Reading substitutions in a nanobody, trial by trial

The target is a polymerase beta nucleotidyltransferase domain-containing protein from Campylobacterales.

Target sequence: MPILSQRQILEYLSEIKPQLKKDGINGIGLFGSYADGYADENSDIDIVVLADKEKFLYRLHAFKALDYLDQLKNKISKHFNKPVDICDFYSKQEIEKSKIVKGAIYV

Starting nanobody, numbered sequentially along the chain: QLQLVESGGGLVQAGGSMRLSCAASGFINILLSGWHRQAPGKQRELVAKILDDLTDYDDSVKGRFTISRDNTKNTVYLQMNSLKVEDTAVYYCAAAVHIRGRTGTYWGQGTQVTVSS

In silico complex, binder last:
Amino acid sequence: MPILSQRQILEYLSEIKPQLKKDGINGIGLFGSYADGYADENSDIDIVVLADKEKFLYRLHAFKALDYLDQLKNKISKHFNKPVDICDFYSKQEIEKSKIVKGAIYV
Amino acid sequence: QLQLVESGGGLVQAGGSMRLSCAASGFINILLSGWHRQAPGKQRELVAKILDDLTDYDDSVKGRFTISRDNTKNTVYLQMNSLKVEDTAVYYCAAAVHIRGRTGTYWGQGTQVTVSS
Repeated sequence: MPILSQRQILEYLSEIKPQLKKDGINGIGLFGSYADGYADENSDIDIVVLADKEKFLYRLHAFKALDYLDQLKNKISKHFNKPVDICDFYSKQEIEKSKIVKGAIYV
Repeated sequence: QLQLVESGGGLVQAGGSMRLSCAASGFINILLSGWHRQAPGKQRELVAKILDDLTDYDDSVKGRFTISRDNTKNTVYLQMNSLKVEDTAVYYCAAAVHIRGRTGTYWGQGTQVTVSS
């Protein structure tokens, strides 16, 4: 089977981003081994989202917001047949301070 | 480990007032706080929530209950005035907390509020 590439992941994220934005996710990006160029067949797909705190957490009850992120994780995981992790942030300042998602490629 | 601890519950006569507190220990980034209640035989329901300056209340408590937050103490309060027998319930504090790139929901143990006629 062909090895999953960074480009294939970024193209898919670009495709789903318009719907995510309607749901209160203002940004989505790739970090970790696929972003850094060290991915192999056993690598997870590491995703970061920037969500609108008022629109996503406040207006959607927190349980529904977290369920939404779990559903998104599962959707991406099924699409690529690979494990997916999602990190969620609520300001660009938080992302800039984070060591976890440093070097993320946003679409 | 994050803990949410409710206090301030007890027995009060109808028409009375009571203030609940929810203290968060070992926490640094609470995004959304709220109070829920569960009466006997009922499902748990949202009573009030607060995010920054935004507050919202269940219609049954508007004008009688006030949620507030003291960020310096990581404590959320519920001021309950003009209490009615139907306000009798276990009250739970809840928070959406962001830790190292992940948001989770945390609950307190509950505090009993009993309003007698």

All structures and outcomes here are computed predictions, and none rests on a binding measurement.

In the binder's CDR2, K49 lies against target Y58 and hydrogen-bonds to its backbone, while D52 forms a salt bridge with target K53. What do K49F and D52Q do together?

Prediction: The pair is strongly disfavored by the calculation, so the start remains the incumbent, the best design so far. No reliable binding arrangement emerges. Phenylalanine cannot supply the hydrogen bond, nor glutamine the charge, but this trial cannot say which change matters.

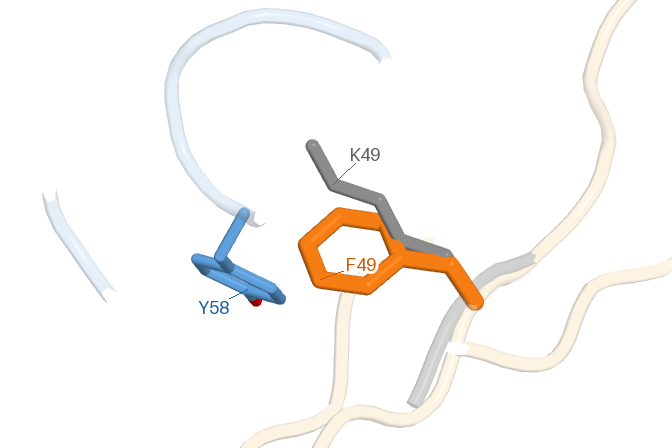
K49F near target Y58, with the variant laid onto the earlier design's pose, the old side chain in gray, the new in orange and the target in blue. In every panel, a dashed line is a polar contact in that particular model; a bond that most other predictions lack is treated as absent in the text.

Binder L51, also in CDR2, rests against target K53 and Y58. How does L51Y fare?

Prediction: It underperforms in silico and is dropped. The binder's placement becomes uncertain, perhaps because a rigid ring fits poorly where leucine sat.

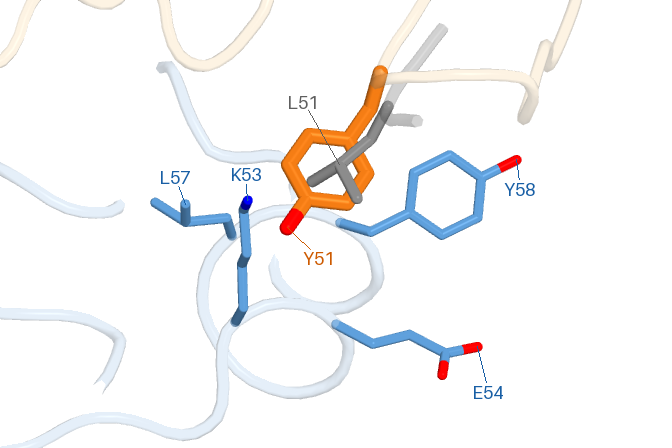
L51Y with target K53, E54, L57 and Y58.

A96, in the binder's CDR3, only grazes target A62. What follows from A96I?

Prediction: This substitution is predicted to strengthen binding greatly and gives a new incumbent. I96 packs against target F63, which also gains binder L32, H36 and L46 as partners while losing T105 and W107. The larger aliphatic side chain probably helps complete a hydrophobic pocket around the ring.

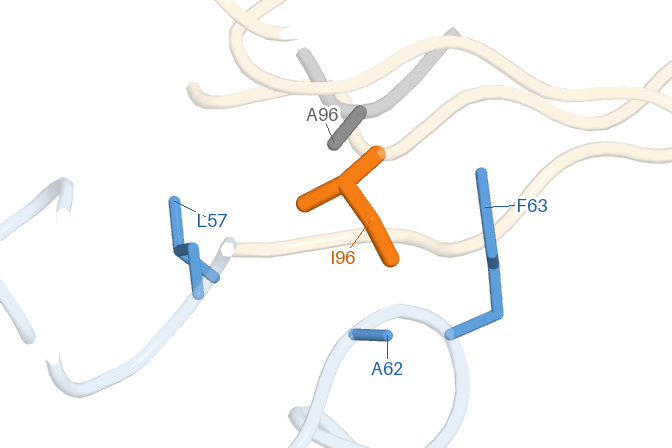
A96I with target L57, A62 and F63.

With I96 carried forward, what does L51W do where the binder's leucine meets target K53 and Y58?

Prediction: The variant underperforms the incumbent badly in silico, and its complex cannot be modelled with confidence. As with tyrosine, limited room is a plausible cause.

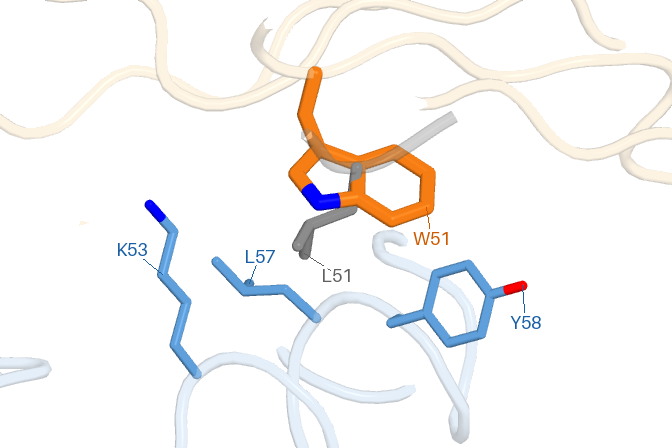
L51W with target K53, L57 and Y58.

Binder G104, in CDR3, scarcely reaches target L66. What is the effect of G104R?

Prediction: It is predicted to be helpful and joins the incumbent. R104 makes no consistent contact with the target, although binder D56 now lies against target Y58. The contacts do not clearly explain the gain.

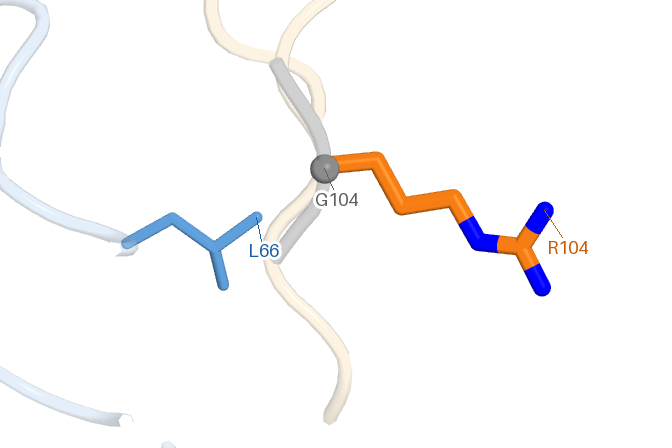
G104R with target L66.

S33, in the binder's CDR1, just brushes target F63. How does S33T compare?

Prediction: The calculation finds it harmless but no better, and S33 stays. Threonine touches target F63 just as lightly, so its extra methyl group seems to add little.

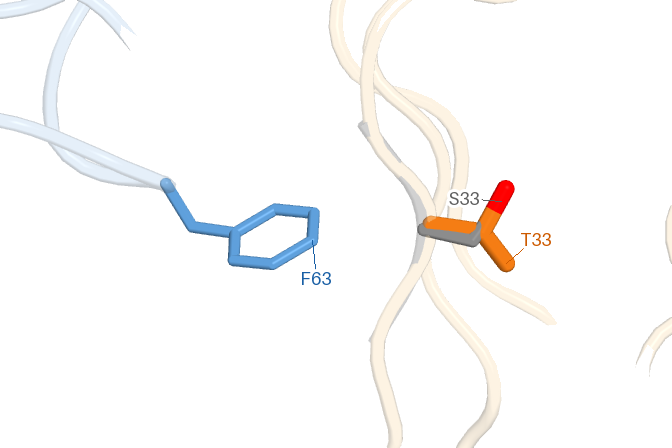
S33T with target F63.

Binder N29, in CDR1, lightly touches target E94. Binder H98, in CDR3, packs against target D88, F89 and Y90 and hydrogen-bonds to the D88 backbone. What happens with N29E and H98Y?

Prediction: Together they are predicted to weaken binding greatly and are discarded. E29 puts a negative charge near target E94. Y98 contacts target F89, Y90 and E94 but lacks the hydrogen bond, and binder D56 leaves target Y58. Repulsion, the lost bond or both could be responsible.

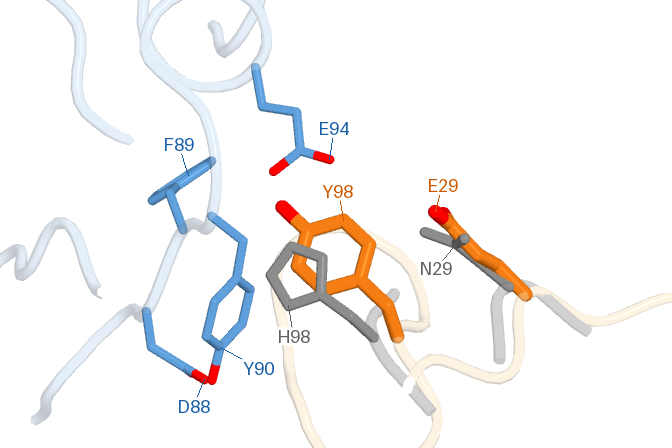
H98Y and N29E with target D88, F89, Y90 and E94.

In CDR1, binder L32 sits against target A62 and F63. What does L32F bring?

Prediction: The calculation strongly disfavors it, so leucine stays. F32 meets target Y58 and A62 but no longer F63. Binder L46 and A94 also lose that ring while W107 regains it, amid other shifts. The added bulk appears to disturb the pocket around target F63.

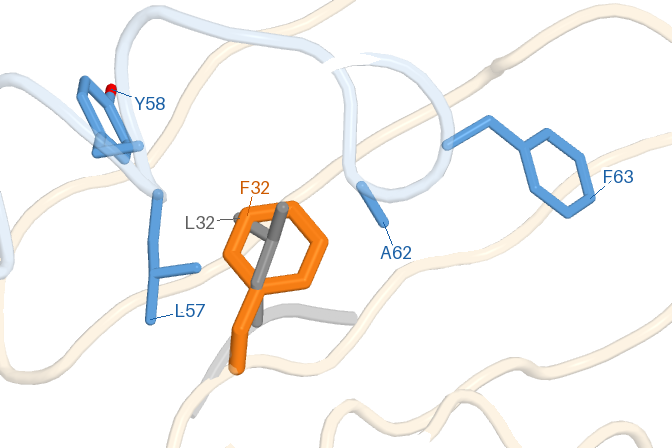
L32F with target L57, Y58, A62 and F63.

Binder L31, in CDR1, contacts target L57 and Y90, and binder D56, in CDR2, contacts target Y58. How do L31F and D56I perform together?

Prediction: They are predicted to be very harmful, and neither is kept. The model offers no dependable complex. Crowding at binder position 31 is conceivable, but the substitutions cannot be judged separately.

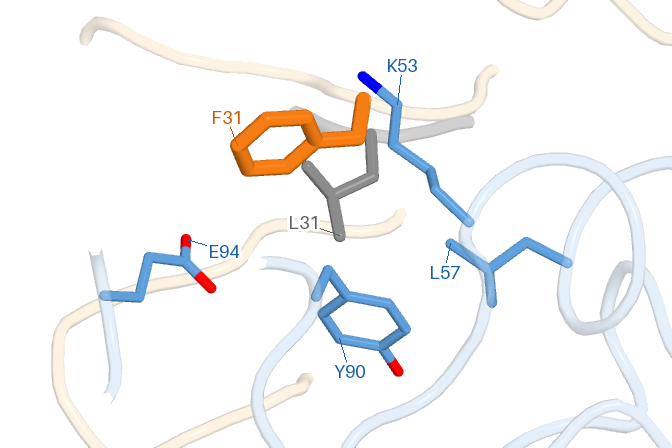
L31F laid onto the earlier design's pose, with target K53, L57, Y90 and E94.

L51D puts a negative charge in place of the binder leucine that touches target K53 and Y58. Which way does this trial go?

Prediction: It is heavily disfavored by the calculation, with no trustworthy placement of the binder. Despite the nearby lysine, the site probably needs nonpolar packing. Tyrosine, tryptophan and aspartate all trail leucine, suggesting that size and hydrophobicity both count.

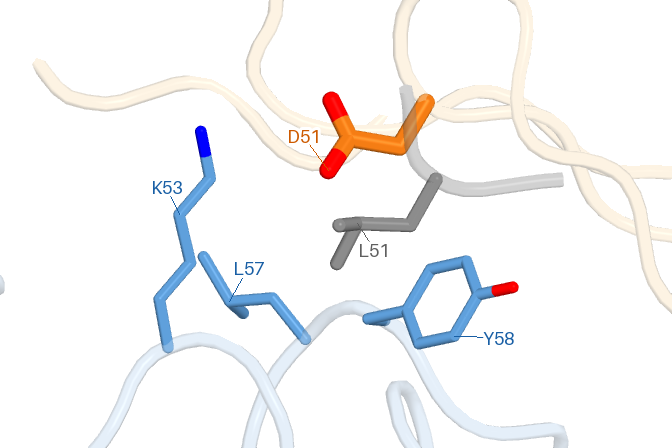
L51D with target K53, L57 and Y58.

L54, in the binder's CDR2, leans on target E54 and Y58. What comes of L54V?

Prediction: Valine is predicted to weaken binding sharply and is not adopted. It keeps target Y58 but loses target E54, so leucine's longer reach probably matters.

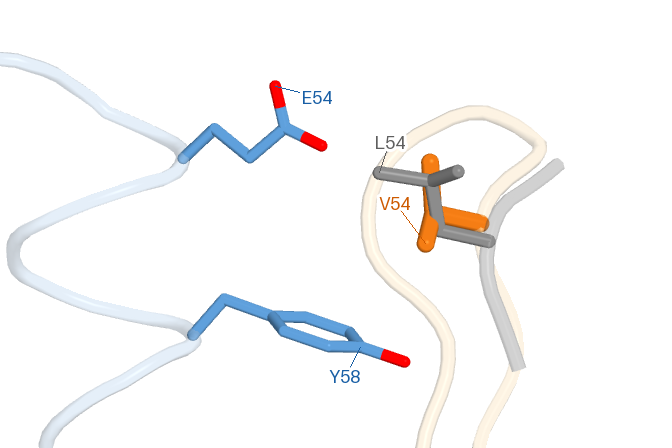
L54V with target E54 and Y58.

Binder L54 spans target E54 and Y58, while binder R100, in CDR3, hardly touches target I100. What about L54W with R100F?

Prediction: This variant underperforms by a wide margin in silico and yields no convincing bound structure. Tryptophan may be too bulky here, though R100F could also be the cause.

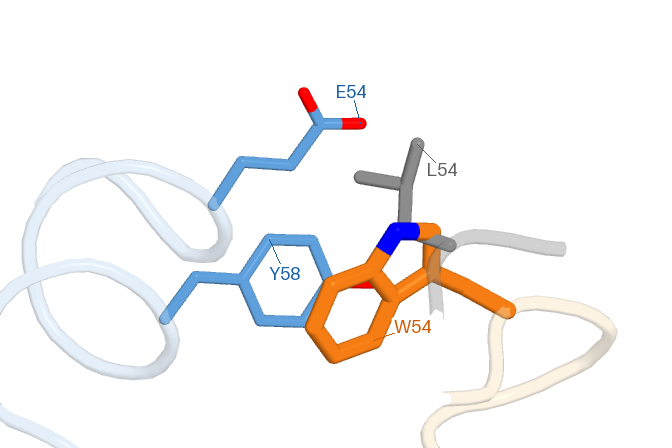
L54W with target E54 and Y58.

Binder D56 rests on target Y58. Binder T103, in CDR3, hydrogen-bonds to target D88 and Y90 through its side chain and to D88 through its backbone. What do D56G and T103S do?

Prediction: The pair outperforms the incumbent in silico, and both are carried forward. S103 keeps those hydrogen bonds and packs against target L66. G56 only skims target Y58, while binder L51 gains contact with target L57. Smaller side chains may let the surfaces settle together, but neither substitution can be credited alone.

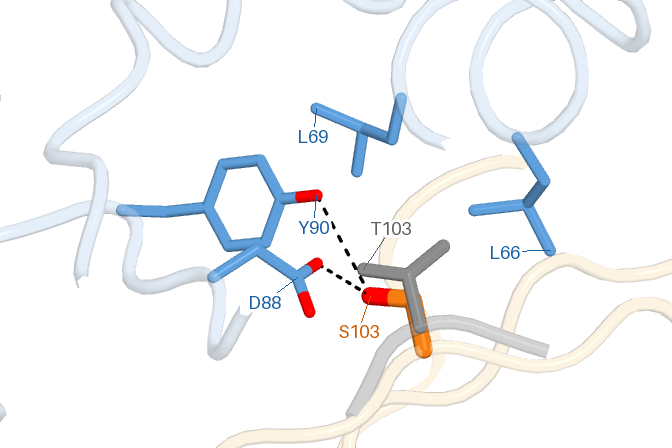
T103S with target L66, L69, D88 and Y90.

Binder K49 still lies along target Y58 and hydrogen-bonds to its backbone. How does K49I fare?

Prediction: It is predicted to be harmless, without a gain, so K49 stays. I49 loses the hydrogen bond but touches target Y58 and F63, and binder T105 also reaches F63. New packing may offset the lost bond. Lysine thus looks dispensable, so the K49F and D52Q result more likely reflects the aromatic ring, the missing salt bridge or both.

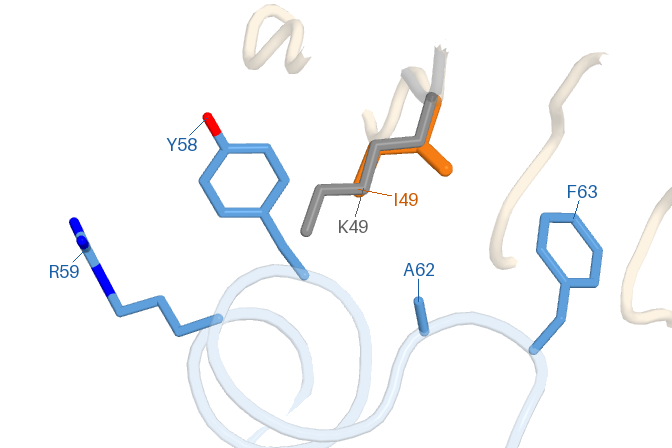
K49I with target Y58, R59, A62 and F63.

Binder D52 pairs its charge with target K53, and binder I96 presses on target F63. What results from D52W and I96W?

Prediction: The calculation strongly disfavors the combination, and the incumbent stands. W52 makes only glancing contact with target K53. W96 leaves target F63 for L57, A65 and L66, and binder S103 loses both target L66 and its hydrogen bond to target Y90. Either the broken salt bridge or the rearranged packing could explain the drop.

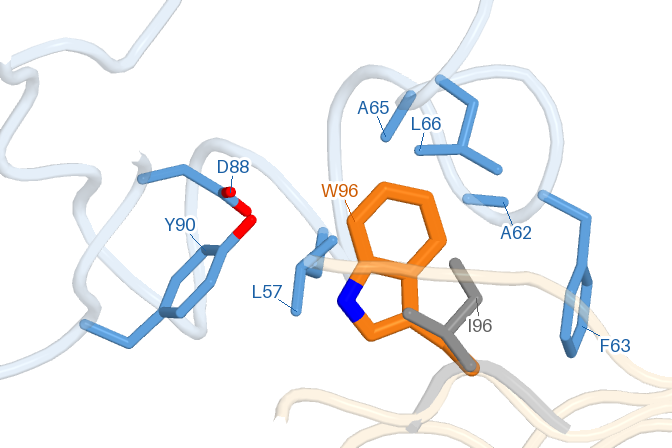
I96W with target L57, A62, F63, A65, L66, D88 and Y90.

Binder L54 touches target E54 and Y58, and binder A94, at the base of CDR3, touches target F63. How do L54T and A94I compare with the incumbent?

Prediction: They are predicted to be very harmful and are set aside. I94 still meets target F63, whereas T54 retains only target Y58. Losing target E54 echoes the valine trial and again suggests insufficient reach, although A94I may contribute.

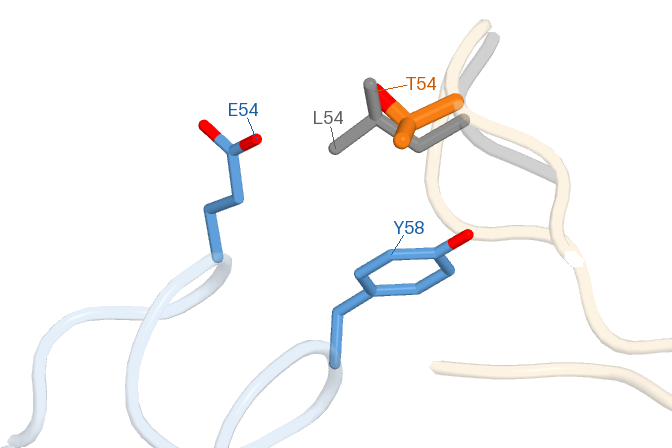
L54T with target E54 and Y58.

The best design overall carries D56G, A96I, T103S and G104R. It far outperforms the start in silico, with a confidently modelled interface.

Final sequence: QLQLVESGGGLVQAGGSMRLSCAASGFINILLSGWHRQAPGKQRELVAKILDDLTGYDDSVKGRFTISRDNTKNTVYLQMNSLKVEDTAVYYCAAIVHIRGRSRTYWGQGTQVTVSS

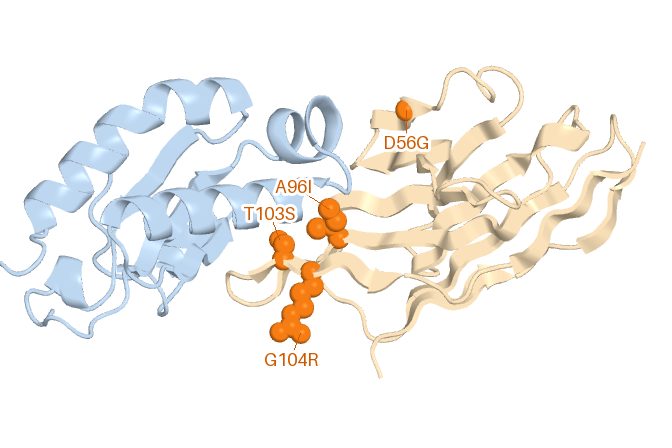
The whole final complex, with the target pale blue, the binder pale orange and side chains that differ from the start as orange spheres.

The predictions favor a binder that encloses target F63, here with L32, H36, L46, A94 and I96. Isoleucine at binder position 96 gives the clearest single gain, while phenylalanine at 32 is strongly disfavored. Along the target helix bearing K53, E54, L57 and Y58, they favor leucine at binder positions 51 and 54. Binder L31 and the D52 salt bridge to target K53 look worth keeping, though neither is varied alone, and position 49 accepts lysine or isoleucine.

From target D85 to Y90, the favored design is more polar. Binder H98, the G101 backbone and a small hydroxyl-bearing residue at 103 hydrogen-bond to target D88, and binder R102 forms a salt bridge with target D85. The predictions argue against aromatic or acidic residues at binder position 51, shorter side chains at 54 and, less certainly, negative charge beside target E94. Every variant that introduces a large aromatic residue is disfavored, so this surface appears to prefer medium-sized aliphatic side chains alongside well-placed polar ones.